The binder covers a surface of the CoA-binding protein from a Gemmatimonadota bacterium where hydrophobic strand residues lie between helices, charged loops and the N-terminus. It is a nanobody and reaches this surface with all three CDR loops, chiefly CDR3. Every structure and outcome described here is computed, and none has been measured.

Target sequence: MGEVHHIAVVGLSRNLEKPARRVPSYLAAKGYDVIPVNPNAERLLGRVSSPNLESVKGTIDLVLIFRPDADAGSLIEQAVHHPEKPAIWLQTGIRSVPEVDAARAEGRTVVQDLCIFRVHRALMD

Starting nanobody sequence: QVQLQESGGGLVQAGGSLRLSCAASGHTRSLITVGWFRQAPGKEREFVGAINWIDDSPSYADSVKDRFTISRDNAKNTVYLEMNNLKPEDTAVYYCAARKSMSGPYNTPEGYNYWGQGTQVTVSS

Modelled complex:
Amino acid sequence: MGEVHHIAVVGLSRNLEKPARRVPSYLAAKGYDVIPVNPNAERLLGRVSSPNLESVKGTIDLVLIFRPDADAGSLIEQAVHHPEKPAIWLQTGIRSVPEVDAARAEGRTVVQDLCIFRVHRALMD
Amino acid sequence: QVQLQESGGGLVQAGGSLRLSCAASGHTRSLITVGWFRQAPGKEREFVGAINWIDDSPSYADSVKDRFTISRDNAKNTVYLEMNNLKPEDTAVYYCAARKSMSGPYNTPEGYNYWGQGTQVTVSS
């Protein structure tokens, strides 16, 4: 997916059957630096989990969001103002129209309601 | 290794319409954004609009938002800029540009890896 390397995954799940775990696991297996963000877990995918997006240290190229619509707007705004200027990806079923529009007006790449696993597979095949 | 070629420029009267094309070739599957920029004599290159390569969502500069449309052909190799209700201040060399990065703003020239040679658009009063 372009030149993405460092992916902060907000709402990364410990539940092996959920897309919020399976999709980040796929990305980690493909060599991406998957940075878990989940306040309810200490460690995910062999990594220390950050409690929130603001506390993630280092480079972030993409913020991948598995949080419900109600939480997505605030997360988009946090990512837009992040000094690393990451792209924003809202997974399948997640939409935040006013905040997506605002982020795009700032020139920020936003994808919503689309599965990054399906997109990545289509590009790599 | 992406090559871009603009076409469709020319002379048009104020209030008229013109459609520019940007033909992309080479390794285009890794692109994230194709953007249009323009440069009037003595001015900096300015953002016109862009299309996201993943989901075909467009974005526009405020100055052209209700007059210009960006789209992509069925084969996904050509991007169009449809310019309606043209004004003398739209006179410029129009450039197509492409980027592979998802992070950073797509509304500045510095974010783009590949550039076409430009096509002149002249709007007479």

Numbering is sequential along each chain, not by an antibody scheme. All edits are to the binder, and each variant is built on and compared with the best design so far.

The first variant combines S103K and Y106F in CDR3. S103 rests against target D61, while Y106 lies along target G107, R108 and T109 and hydrogen-bonds to the backbones of R104 and G107. The pair is predicted to be beneficial and is carried forward. K103 forms salt bridges with target D61 and E84 and a hydrogen bond to the I60 backbone. F106 keeps the packing and the G107 bond, and now packs against R104 without bonding to it. Charge complementarity is a likely source of the gain, although neither edit is tested alone.

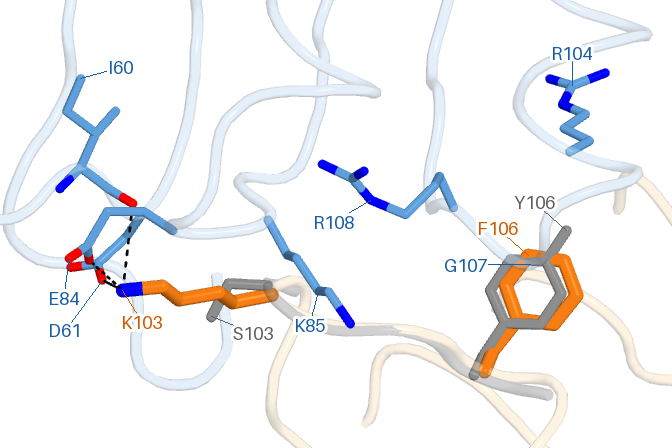
S103K and Y106F near target I60, D61, E84, R104, G107 and R108, with old side chains in gray, new ones in orange and target residues in blue. The close-ups each come from a single predicted structure, whose polar contacts are dashed; some don't hold up in repeat predictions, and the text doesn't count them.

R29L in CDR1 comes with G104Q in CDR3. R29 hydrogen-bonds to the backbone of target A122, and G104 pairs its backbone with that of target K85. Predicted affinity decreases, and both edits are dropped. The bonds are gone, with L29 only grazing target L123 and Q104 only grazing target G107. Either loss could be responsible, since leucine has no side-chain donor and glutamine may disfavor a backbone shape open to glycine.

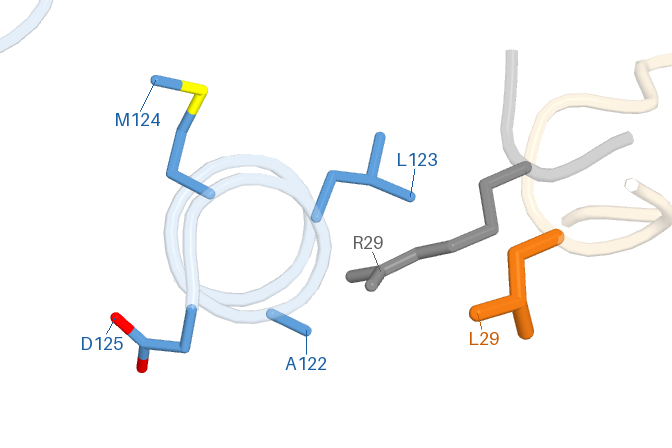
R29L beside target A122, L123, M124 and D125.

K100V replaces a CDR3 lysine that makes only glancing contact with target G2 and E3. The edit is predicted to be neutral and is not kept. Valine brushes the same residues, suggesting that this side chain contributes little here.

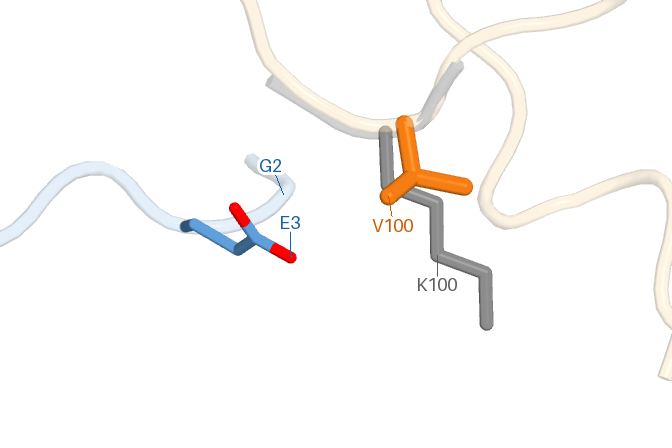
K100V beside target G2 and E3.

In CDR2, I54M and S57Q alter an isoleucine seated on target W89, V111 and V119 and a serine at the fringe of target R104. This variant underperforms in silico and is set aside. Q57 packs against R104, but M54 retains only W89, and binder R29 loses its bond to target A122. Branched isoleucine may fit the hydrophobic patch better than flexible methionine, though the two edits cannot be separated.

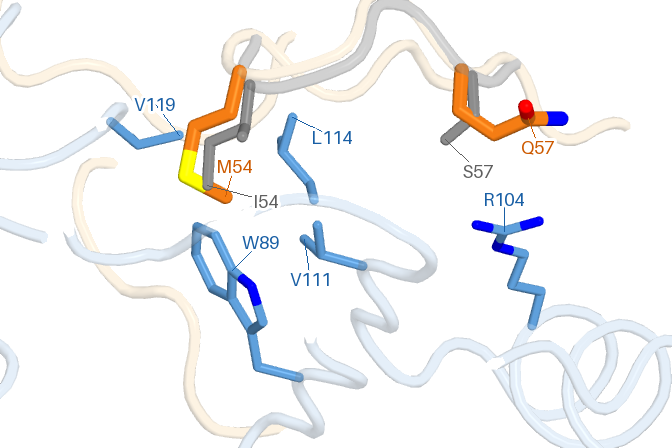
I54M and S57Q with target W89, R104, V111, L114 and V119.

S101A and P105L change two loosely engaged CDR3 residues: S101 skims target E3, and P105 skims target K85, E106 and G107. The variant is predicted to bind more tightly and becomes the best design so far. L105 packs against target K85, G107 and R108, while A101 remains in light contact. Binder M102 also gains a backbone hydrogen bond with target G2, and K103 reaches target P86. Leucine's longer reach and a resettled loop could both contribute.

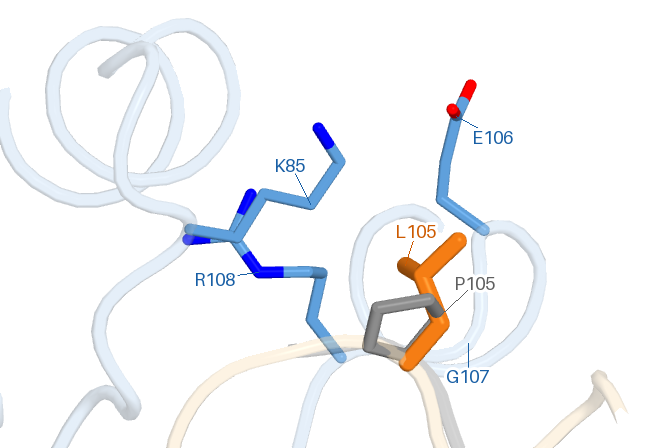
P105L among target K85, E106, G107 and R108.

D55E lengthens the CDR2 residue that forms a salt bridge with target R104, and N107G removes a CDR3 side chain resting on target G107. Together they are predicted to be harmful, so neither is retained. E55 keeps the bridge, touches target V111 and bonds to the Q112 backbone, but the new glycine has no stable contact and binder K103 leaves target P86. The lost packing or added flexibility may outweigh the new contacts.

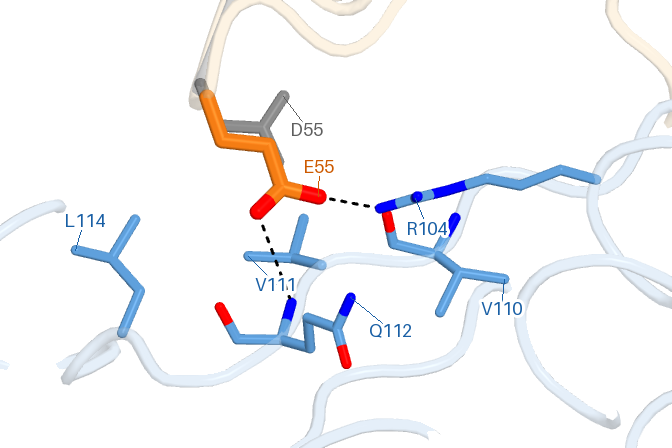
D55E with target R104, V110, V111, Q112 and L114.

W53L replaces a CDR2 tryptophan that has no lasting contact with the target. Predicted affinity increases, and the edit is carried forward. L53 makes no lasting contact either, and the gains appear in CDR3: K100 forms a salt bridge with target E3, A101 packs against E3, and M102 packs against target G2. Removing a bulky ring may let the loops settle differently, but the contacts do not show how.

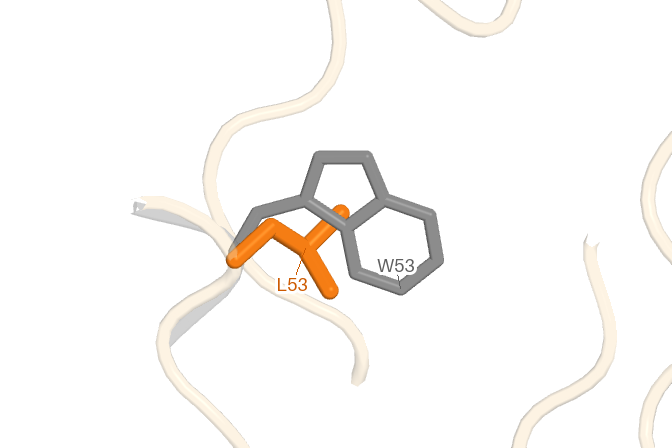
W53L, with no target residue close enough to be drawn.

M102L alters the CDR3 methionine nestled among target G2, V4, A87, W89 and T109, whose backbone bonds to G2 and T109. The change is predicted to be harmless but brings no gain, so methionine stays. Leucine preserves the hydrogen bonds and the packing against G2, V4 and A87, but no longer packs against W89 or T109, and binder A101 loosens from target E3. The retained contacts appear sufficient.

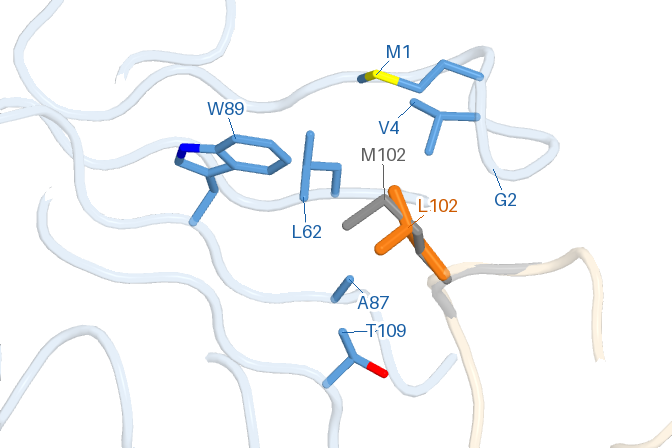
M102L among target G2, V4, A87, W89 and T109.

K100L is paired with L105M. K100 now holds the salt bridge to target E3, and L105 lies against target K85, G107 and R108. Predicted affinity is essentially unchanged, and the edits are not adopted. L100 still packs against E3, M105 keeps K85 and R108, and binder N107 gains a bond to the backbone of target E106. Unless that bond masks a loss, the E3 salt bridge seems dispensable.

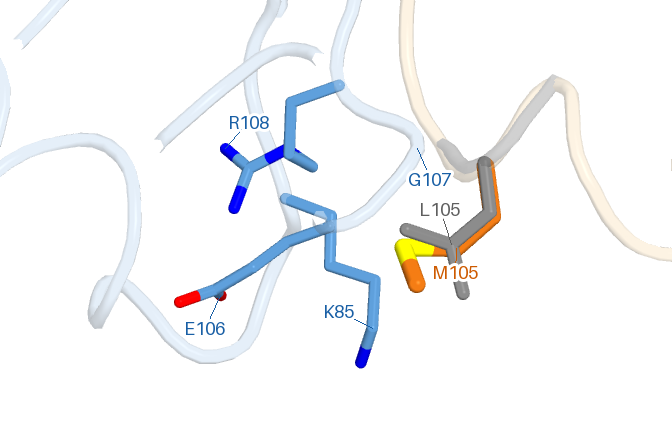
L105M beside target K85, E106, G107 and R108.

S57T and N107S change the serine that grazes target R104 and the asparagine that rests on target G107. In silico, this variant performs on a par with the best design so far, which stands. T57 packs against R104, whereas S107 only brushes target E106 and G107. A small gain may offset a small loss, or both positions may simply tolerate small polar residues.

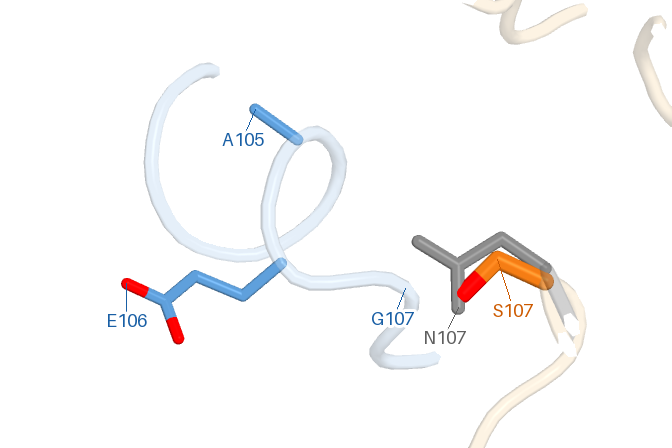
N107S near target A105, E106 and G107.

R29V and S57G replace the arginine, here bonded to the backbones of target A122 and L123, and the serine bordering target R104. The combination is predicted to be deleterious and is discarded. V29 scarcely reaches L123, and G57 has no persistent contact. As with R29L, a nonpolar side chain cannot donate hydrogen bonds to the end of the target helix, a plausible cost, although position 29 is never edited alone.

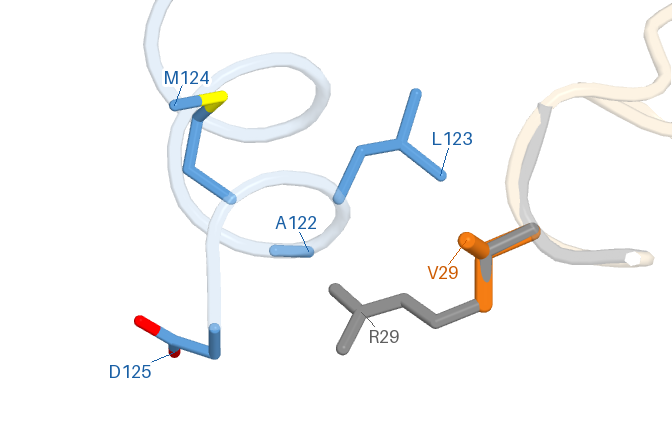
R29V beside target A122, L123, M124 and D125.

S57G is also combined with S59E, changing two CDR2 serines that lightly touch target R104. The variant is predicted to bind more weakly and is not kept. E59 packs against R104 without forming a salt bridge, and G57 disengages. In CDR3, the K100 bridge and A101 packing with target E3 disappear, as does M102 packing against target G2. Glycine at 57 may loosen CDR2 in both variants that carry it, but its partner edits could equally be responsible.

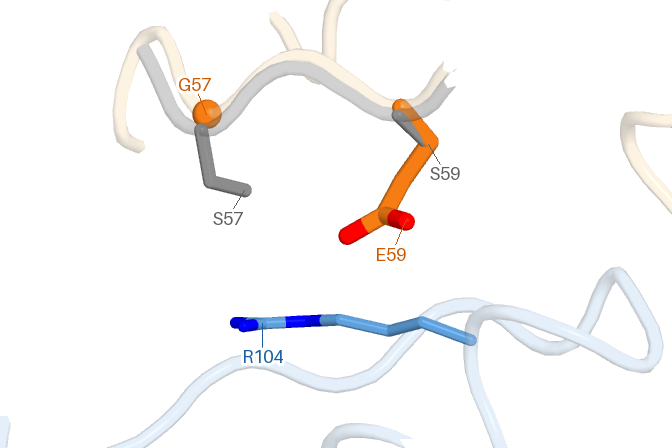
S57G and S59E next to target R104.

I54G removes the side chain covering target W89, V111 and V119, while L105E puts a charge where leucine meets target K85, G107 and R108. Predicted affinity decreases sharply, and the edits are rejected. G54 makes no stable contact, and E105 forms a salt bridge with K85 but gives up G107 and R108. Binder residues 101 to 103 also lose some packing. Uncovering the hydrophobic patch probably costs much more than a surface salt bridge returns, though the share of each edit is unknown.

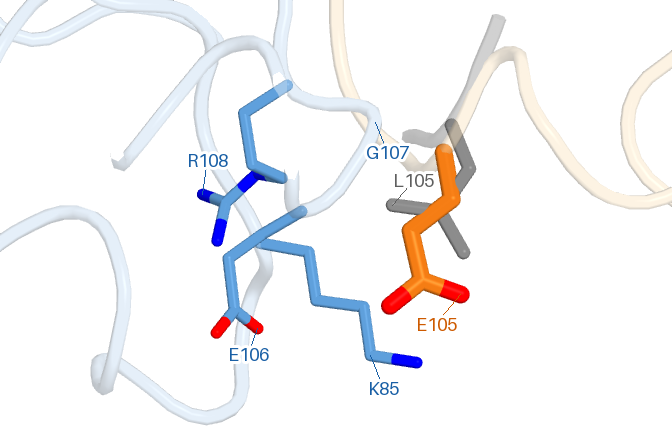
L105E among target K85, E106, G107 and R108.

A101S restores serine where alanine packs against target E3, and M102L again replaces the methionine lying among target G2, V4, A87, W89 and T109. This pair underperforms in silico and is dropped. S101 only skims G2 and E3, while L102 keeps the backbone bonds and packs against target M1, V4 and A87. Because M102L alone is predicted to be neutral in the same design, the loss points to A101S, at least alongside leucine. A methyl group may suit this spot better than a hydroxyl.

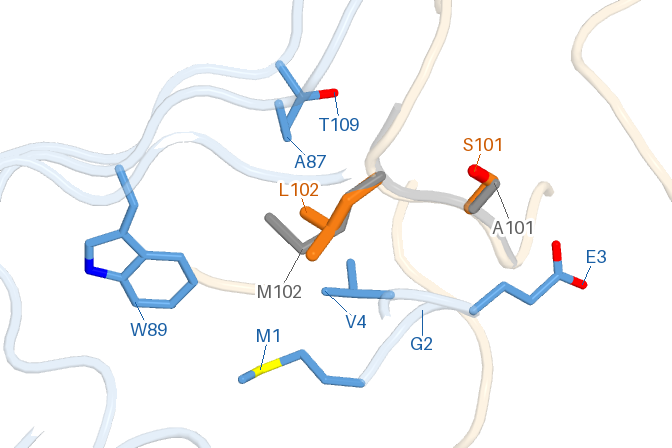
A101S and M102L with target M1, G2, E3, V4, A87, W89 and T109.

G104L adds a side chain to the glycine whose backbone pairs with target K85. The edit is predicted to be harmful, and glycine is retained. The backbone bond disappears, and L104 merely brushes target G107 and T109. Binder R99 and K103 gain hydrogen bonds, but L105 slips off target K85, K103 packs less against target E84, and K100 loses its salt bridge. Since G104Q also loses the K85 bond, the loop probably needs glycine's small size or backbone freedom here.

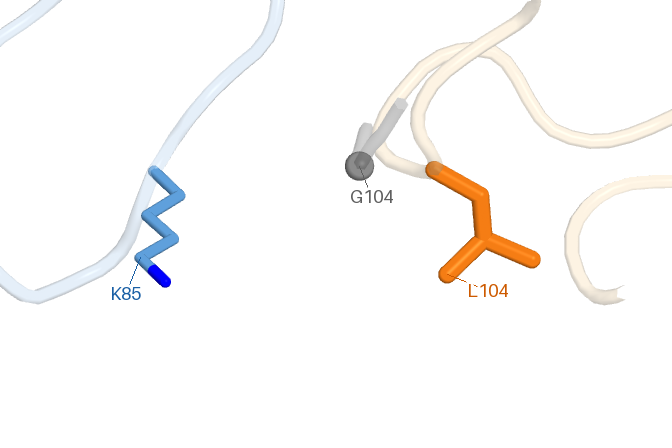
G104L beside target K85.

The best design overall carries W53L, S101A, S103K, P105L and Y106F. It far outperforms the starting nanobody in silico, and its interface is predicted with confidence.

Final nanobody sequence: QVQLQESGGGLVQAGGSLRLSCAASGHTRSLITVGWFRQAPGKEREFVGAINLIDDSPSYADSVKDRFTISRDNAKNTVYLEMNNLKPEDTAVYYCAARKAMKGLFNTPEGYNYWGQGTQVTVSS

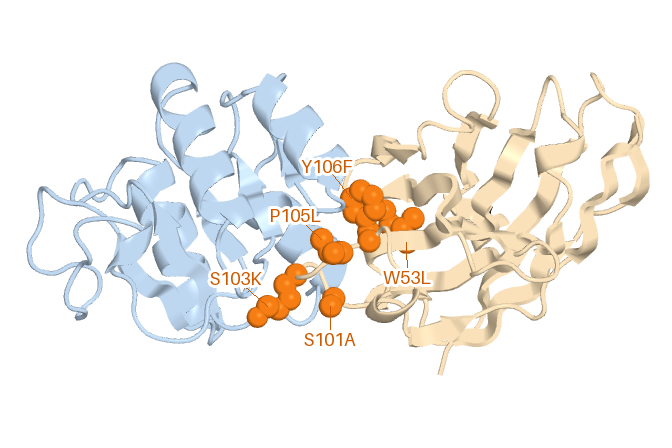
The whole final complex, with the target in pale blue, the binder in pale orange and the side chains that differ from the start as orange spheres.

Against this target, the predictions favor hydrophobic anchors bordered by salt bridges and backbone hydrogen bonds. The anchors are isoleucine at binder position 54, on target W89, V111 and V119, and methionine or leucine at 102, on target V4 and A87. Along CDR3, they favor alanine at 101, lysine at 103 facing target D61 and E84, glycine at 104 for backbone pairing with target K85, a sizeable nonpolar residue at 105, and an aromatic ring at 106 over target G107 to T109. Elsewhere, the favored design keeps R29 for the target backbone at A122 and L123 and D55 for target R104, and has leucine rather than tryptophan at 53.

Position 100 appears tolerant, as do 57 and 107 toward small polar residues. The predictions argue against a bulky side chain at 104 and, on the less direct evidence of paired edits, against replacing I54, making 29 nonpolar, placing glycine at 57 or 107, or trading nonpolar packing at 105 for a charge.